# Mutating a minibinder against a Streptomyces WXG100 protein

The target was a Streptomyces protein, or possibly one domain of it, from the WXG100 family of type VII secretion substrates. Its site was a largely helical surface mixing hydrophobic residues with lysines, beside a tryptophan-bearing loop.

Target sequence: GEKLLGEGIDYTTDKIGDGLDHVGAHKWADVVEDWGDGVASDLGATPGEQQLGETDEADELVHGNPSKIRESAKHLRDFHSAFDKVGQGLKKVDSSGWKGEGGDAFRKKFGVHPAKWTQASEACRSAAGALESYADTVKWAQGQAKEAVELYKKGVKASKEAFEAHKEKVESYKAKAKSGEDPGPEP

Starting binder: SIENMSAEELNALIIELFTAWYRKNGGDPDDPGFQRSAAQLREIIKGFTKLERIILIRLFRSLL

Computed backbone of the complex, before any changes:
């Protein structure tokens, strides 16, 4: 339940960070990984833990599984929504009745922290968008690779058929030459 | 241990951290203004998911 959710979040943010580094979006990868590691730890996952399927999942991001890439993007959009909801909830807390240094400290701290909240939320949204675009690119590239493999297979088949046809002409030529029949032009 | 906490336990921790932060900064948790703010936060977090609760817990811990 909750522990598996934390492990899923940790895997997702690590794989997305790796993918963002791969496509050169490094500025967002560190932010996403930092929050994901902390949240995953609080959900019961060990920070930085390499899960048994990490190599396969990393290979899929590198080799391109569009559906898994889009699922990871959805998790980042869920993070973005969570940051927004927490931020909106905190805005609803009225601190105007707080007296003394505690009230002043709260208002001062939240004046500094809204930029960090916006940065974290925007990082998740931007990373999700980048992964969605990456998924589209991977799907297109896989389609091109599939067509190239099919063309190669057709070429190999055609080459093999031409070779066998030539071999048959050579054998026919030899047979006619041995029998004294006019074998025609040499193949 | 936070990984095993129920929604109710996480909400209680959020309020505890909020109160601890207020006290650390010279506030008196018995102040009626703070009590109203704590009640507001308590109602708001009832609708949170576990992810949202943990994000808020990490925020308040970073302020302590």
């Amino acid at each position: 339940g909750e522990k598996l959710l934390g492990e899923g979040i940790d895997y997702t943010t690590d794989k997305i960070g790796d993918g963002l580094d791969h496509v050169g979006a490094h500025k967002w990868a560190d932010v996403v990984e930092d929050w994901g590691d902390g949240v995953a730890s609080d959900l019961g996952a060990t920070p930085g833990e390499q899960q048994l399927g990490e190599t396969d999942e990393a290979d899929e991001l590198v080799h391109g599984n569009p559906s898994k890439i889009r699922e990871s993007a959805k998790h980042l959009r869920d993070f973005h929504s969570a940051f927004d909801k927490v931020g909106q909830g905190l805005k609803k807390v009225d601190s105007s009745g707080w007296k003394g240094e505690g009230g002043d400290a709260f208002r001062k701290k939240f004046g500094v922290h809204p930029a960090k909240w916006t940065q974290a939320s925007e990082a998740c949204r931007s990373a999700a968008g980048a992964l969605e675009s990456y998924a589209d690119t991977v799907k297109w590239a896989q389609g091109q690779a599939k067509e190239a493999v099919e063309l190669y297979k057709k070429g190999v088949k055609a080459s093999k058929e031409a070779f066998e046809a030539h071999k048959e002409k050579v054998e026919s030529y030899k047979a006619k030459a041995k029998s004294g029949e006019d074998p025609g032009p040499e193949p | 241990s936070i990984e095993n906490m129920s929604a109710e336990e996480l909400n209680a921790l959020i309020i505890e951290l909020f109160t601890a932060w207020y006290r650390k900064n010279g506030g008196d948790p018995d102040d009626p203004g703070f009590q109203r703010s704590a009640a507001q936060l308590r109602e708001i977090i009832k609708g949170f998911t576990k992810l949202e609760r943990i994000i808020l817990i990490r925020l308040f811990r970073s302020l302590l």

All structures and outcomes here were computed, and none was confirmed by experiment. Each mutant was compared with its parent, the best design so far, and was discarded unless noted. Mutations, always in the binder, came in pairs, so neither partner could be judged alone.

## Binder helices 3 and 1

The first mutant combined E to L at position 52 with I to V at position 55. E52 had formed a salt bridge with target K85, while I55 lay against target F79, A82, F83, V86 and W117. The pair was predicted to reduce affinity sharply. No reliable bound arrangement emerged, perhaps because charge pairing and hydrophobic bulk were lost together.

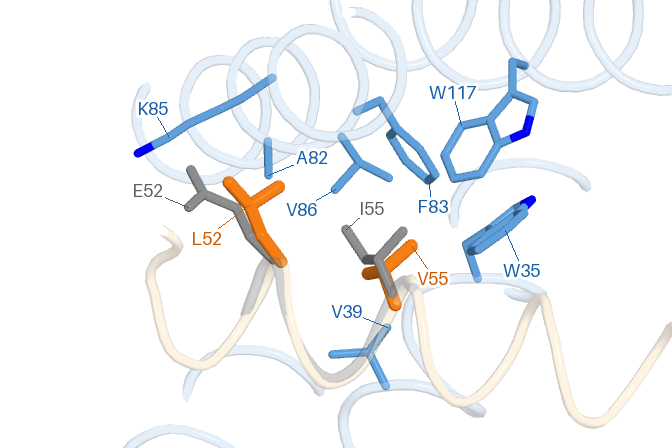
E to L at position 52 and I to V at position 55 are overlaid on the parent's pose near target F83, K85 and V86, with old side chains gray, new ones orange and target residues blue. Only one of the repeated predictions is pictured each time, with dashes for its possible hydrogen bonds; the text counts only contacts that most of the models share.

Next came W to M at position 21 and N to E at position 25. W21 had touched target A105, F106 and K109, and N25 had shared a backbone hydrogen bond with target G102. These mutations favored predicted binding, and the mutant became the parent. M21 kept only target F106, but E25 formed a salt bridge with target K109, which plausibly outweighed the lost packing.

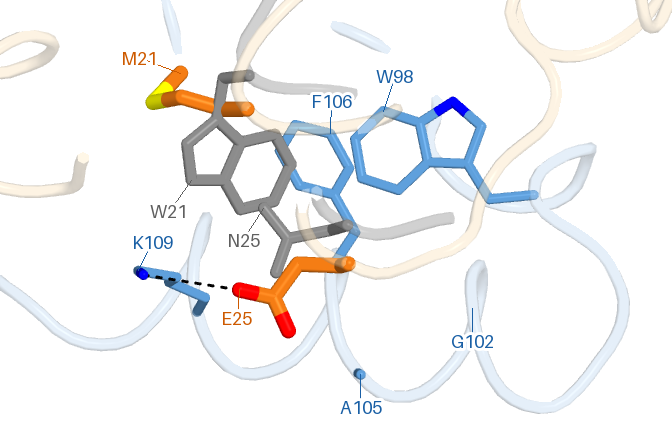
W to M at position 21 and N to E at position 25 appear with target F106 and K109.

## Helix 2 and the surrounding contacts

L to F at position 41 and K to G at position 50 replaced residues touching target V93 and L43, respectively. The modelled binder became less sticky. F41 additionally reached target L90, but G50 made no lasting contact, and glycine may have loosened helix 3.

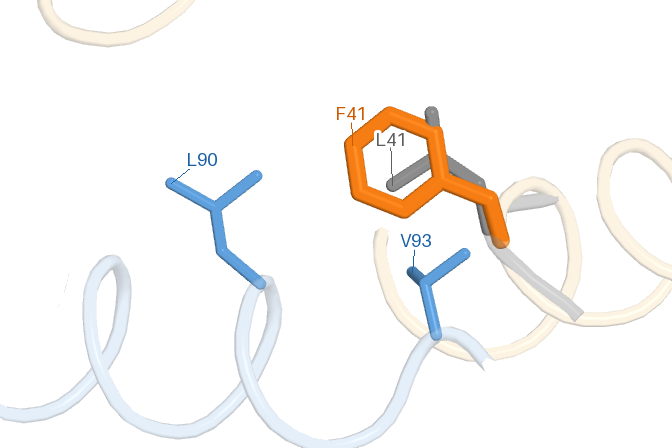
L to F at position 41 appears near target L90 and V93, with the parent overlaid on the new pose.

L to I at position 41 accompanied L to H at position 51. The leucines had met target V93 and target F79 and A82, respectively. Predicted affinity fell steeply. The binder could not be placed reliably, possibly because polar histidine suited that hydrophobic patch poorly.

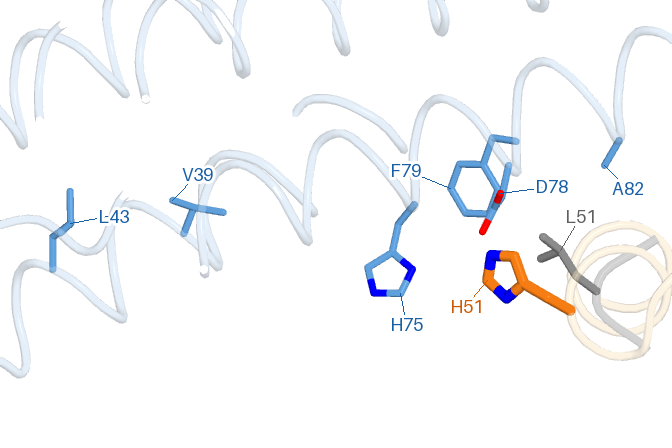
L to H at position 51 appears with target F79 and A82.

G to E at position 47 came with I to Y at position 54. G47's backbone had hydrogen-bonded to target K85, and I54 had touched target V39, D42 and L43. The pair disfavored computed binding. The backbone bond survived, while Y54 lay against target W28 instead, perhaps a poorer fit for a bulky ring.

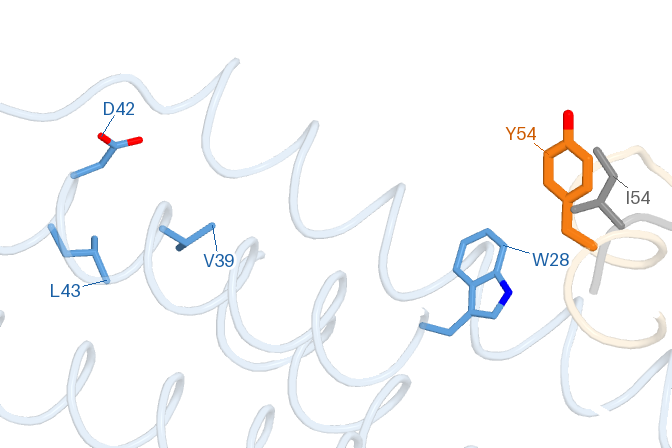
I to Y at position 54 appears with target W28, V39, D42 and L43.

E to R at position 3 was paired with E to Q at position 25. E3 had shared a backbone hydrogen bond with target D42, and E25 had paired with target K109. The binder was modelled as much less sticky. It shifted, with R3 meeting target D34 and Q25 meeting target G102. Neutral glutamine could not keep the salt bridge, a likely contributor.

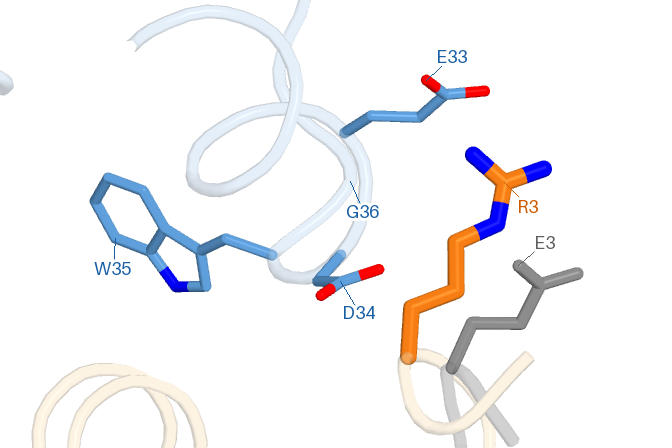
E to R at position 3 appears near target D34 and W35, with the parent overlaid on the new pose.

F to V at position 18 joined G to I at position 33. F18 had nestled among target W98, F106 and F110, whereas G33 only grazed target G97 and W98. Expected affinity dropped greatly. No dependable complex emerged, and valine was probably too short to span those rings.

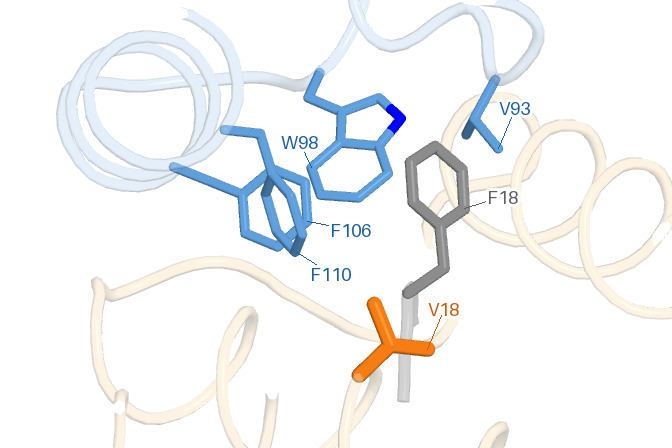
F to V at position 18 appears with target W98, F106 and F110.

## Binder positions 21 and 63

M to W at position 21 came with L to R at position 63. M21 had touched target F106, and L63 target K109 and H113. The pair favored predicted binding and was carried forward. W21 contacted target F106, K109 and F110, while R63 only brushed target G24 and H113. The broad ring may have helped with E25 now beside it, but the contacts revealed no clear role for arginine.

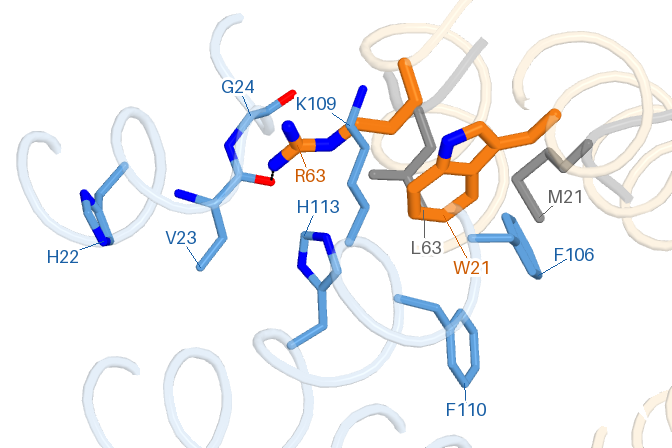
M to W at position 21 and L to R at position 63 appear with target F106, K109, F110 and H113.

W to Y at position 21 and R to L at position 63 then altered those same contacts. The computed binder was less sticky. L63 reached target F110, but Y21 kept only target F106, suggesting that tyrosine covered this patch less fully.

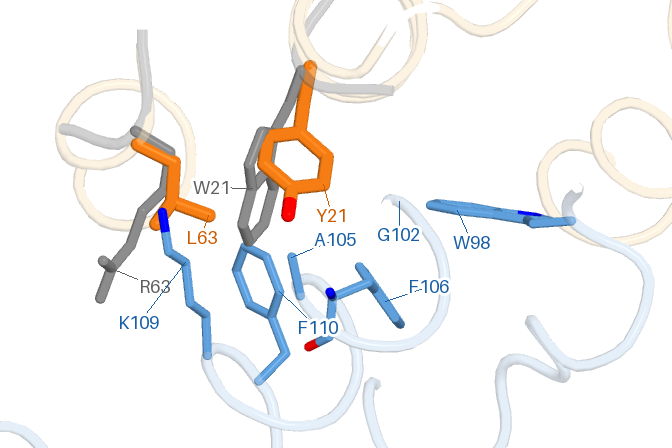
W to Y at position 21 and R to L at position 63 appear near target F106 and F110, with the parent overlaid on the new pose.

## Along the target's central helix and loop

F to V at position 34 and F to Q at position 48 replaced rings resting on target W98 and on target K85 and V86, respectively. This strongly disfavored modelled binding. V34 made no consistent contact and Q48 only skimmed its neighbors, so lost hydrophobic packing was the likely cause.

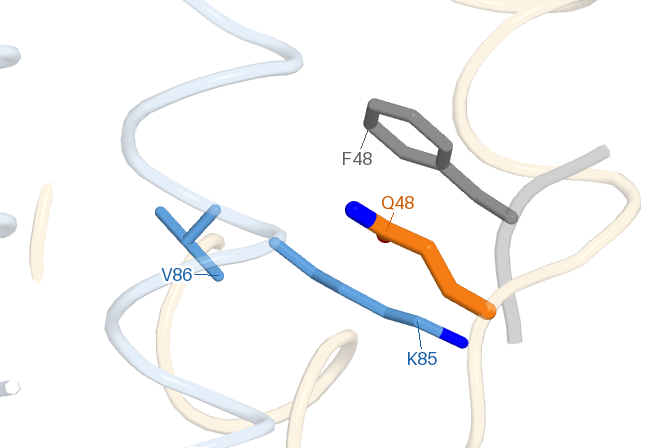
F to Q at position 48 appears with target K85 and V86.

Q to E at position 40 accompanied R to S at position 58. Q40 had hydrogen-bonded to target D94's backbone, and R58 had lain against target W28. The binder was predicted to be far less sticky. E40 kept its bond but brought negative charge near target D94, while S58 traded packing for a hydrogen bond to target W28. Either repulsion or reduced coverage could have hurt.

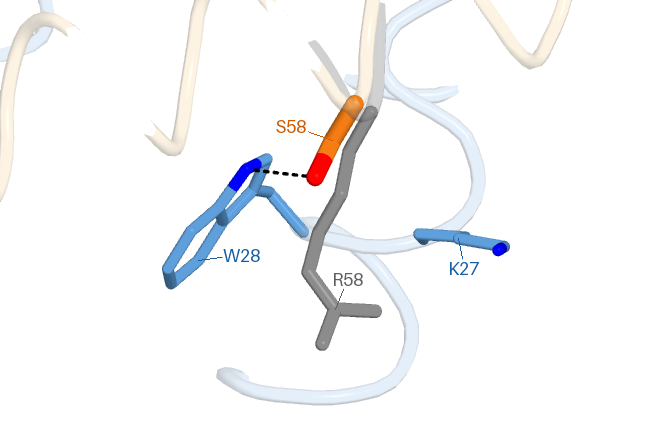
R to S at position 58 appears with target K27 and W28.

F to V at position 18 returned with E to P at position 52. F18 had touched target F106 and F110, and E52 target A82, K85 and V86. Computed affinity fell sharply. The binder shifted, V18 scarcely reached target F106, and P52 lost target V86. Proline may have disturbed helix 3, compounding the missing ring.

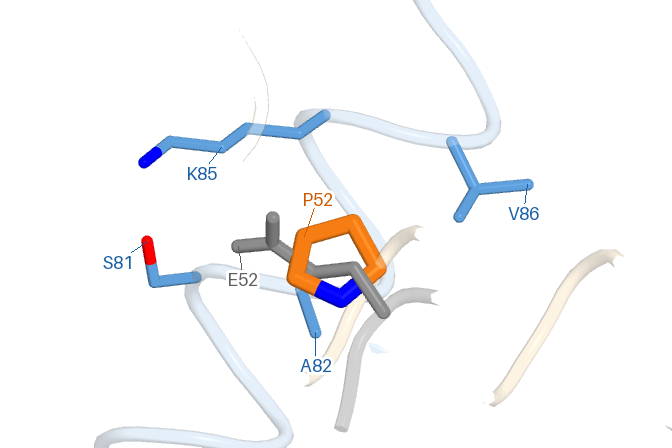
E to P at position 52 appears with target A82, K85 and V86.

## Around target W98 and K109

Y to A at position 22 joined R to L at position 63. Y22 had contacted target W98 and F106, while R63 lightly touched target G24 and H113. The pair disfavored predicted binding. L63 met target K109 and F110, but A22 kept only target W98, and binder E25 lost packing against target F106 and K109. Helix 1 probably sat less snugly.

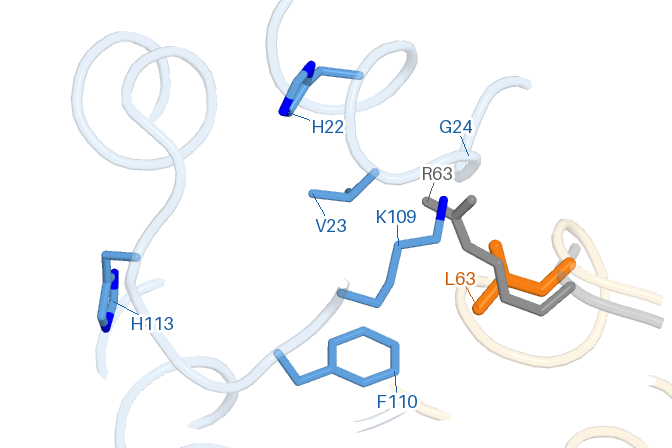
R to L at position 63 appears with target K109, F110 and H113.

Y to K at position 22 and E to R at position 52 replaced residues touching target W98 and F106 and target A82, K85 and V86, respectively. The modelled binder became much less sticky. Its placement was uncertain, though ring loss and repulsion from target K85 were plausible causes.

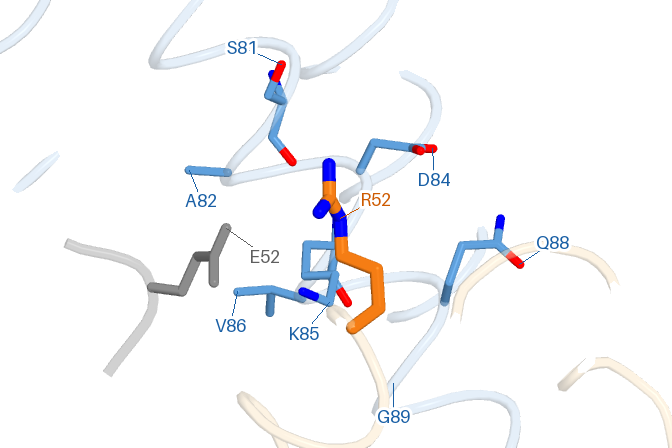
E to R at position 52 is overlaid on the parent's pose near target A82, K85 and V86.

S to D at position 37 came with R to L at position 63. S37 had hydrogen-bonded to target W98 and target D94's backbone, while R63 grazed target G24 and H113. Predicted affinity declined steeply. No trustworthy arrangement emerged, perhaps because aspartate crowded the loop and repelled target D94.

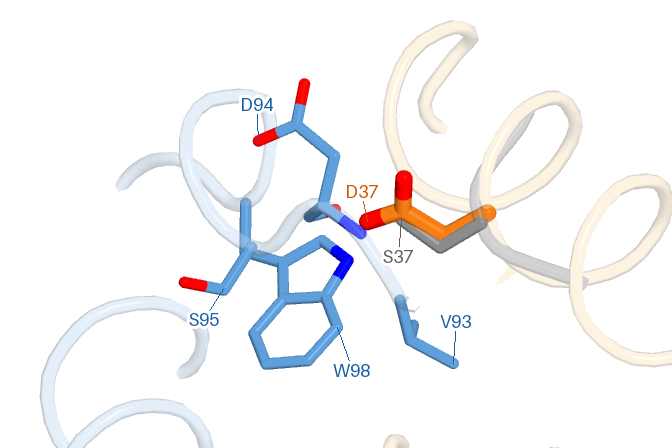
S to D at position 37 is overlaid on the parent's pose near target D94 and W98.

Y to F at position 22 accompanied E to L at position 25. Y22 had touched target W98 and F106, and E25 had paired with target K109. The mutations strongly disfavored computed binding. Both new residues met target G102, and binder S37 lost packing against target W98. As with glutamine at position 25, the missing salt bridge probably mattered.

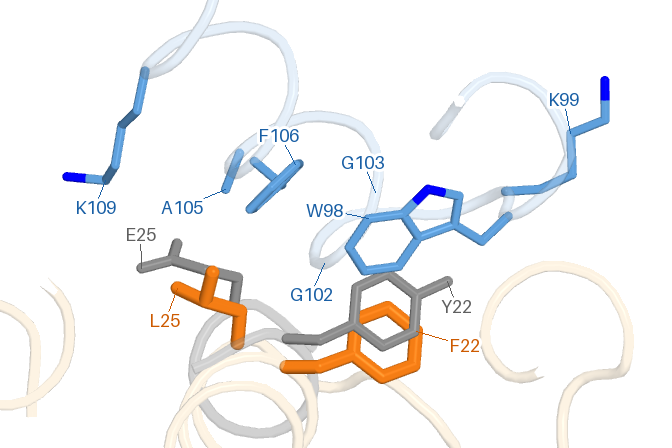
Y to F at position 22 and E to L at position 25 appear with target W98, G102 and K109.

I to L at position 54 was combined with R to D at position 63. I54 had rested on target W28, and R63 had brushed target G24 and H113. The binder was predicted to be far less sticky. L54 kept target W28 and D63 gained a salt bridge with target K109, yet binder F18 lost target F110, and binder Y22 and E25 lost target F106. The new charge pair may have come at the expense of helix 1 packing.

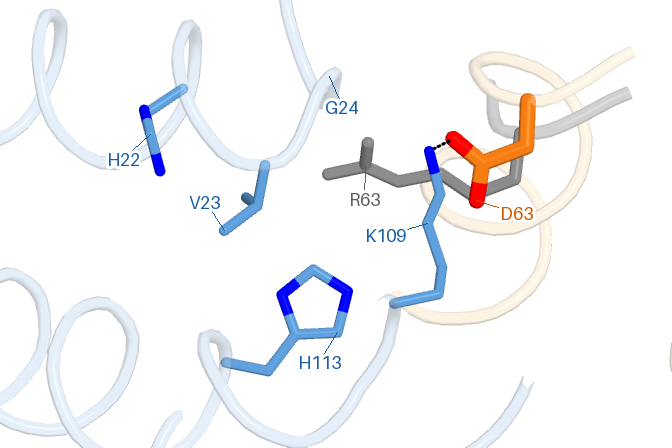
R to D at position 63 appears with target K109 and H113.

## The whole interface

The best design came from the eighth mutant and was predicted to bind far better than the start. With W21 restored, it differed only by N to E at position 25 and L to R at position 63.

Final binder: SIENMSAEELNALIIELFTAWYRKEGGDPDDPGFQRSAAQLREIIKGFTKLERIILIRLFRSRL

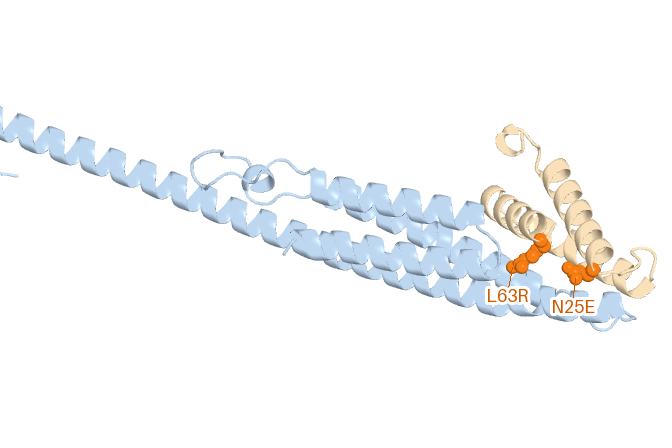
The final complex shows the target in pale blue and the binder in pale orange, with side chains that differ from the start as orange spheres.

The predictions favored large aromatics at binder positions 18, 21, 22 and 34 against target W98, F106 and F110, although methionine was tolerated at 21. They also favored keeping the binder's hydrophobic L41, F48, L51, I54 and I55 along target W28 and the helix from F79 to V93.

Among polar binder residues, they favored glutamate at 25 facing target K109, glutamate at 52 near target K85, and neutral hydrogen-bonding side chains at 37 and 40 beside target D94. Arginine was preferred at 58, against target W28, and for unclear reasons at 63.

Within the limits of paired mutations, the predictions argued against shrinking the aromatic contacts, making hydrophobic ones polar, putting glycine or proline into helix 3, and adding negative charge at binder positions 37, 40 or 63.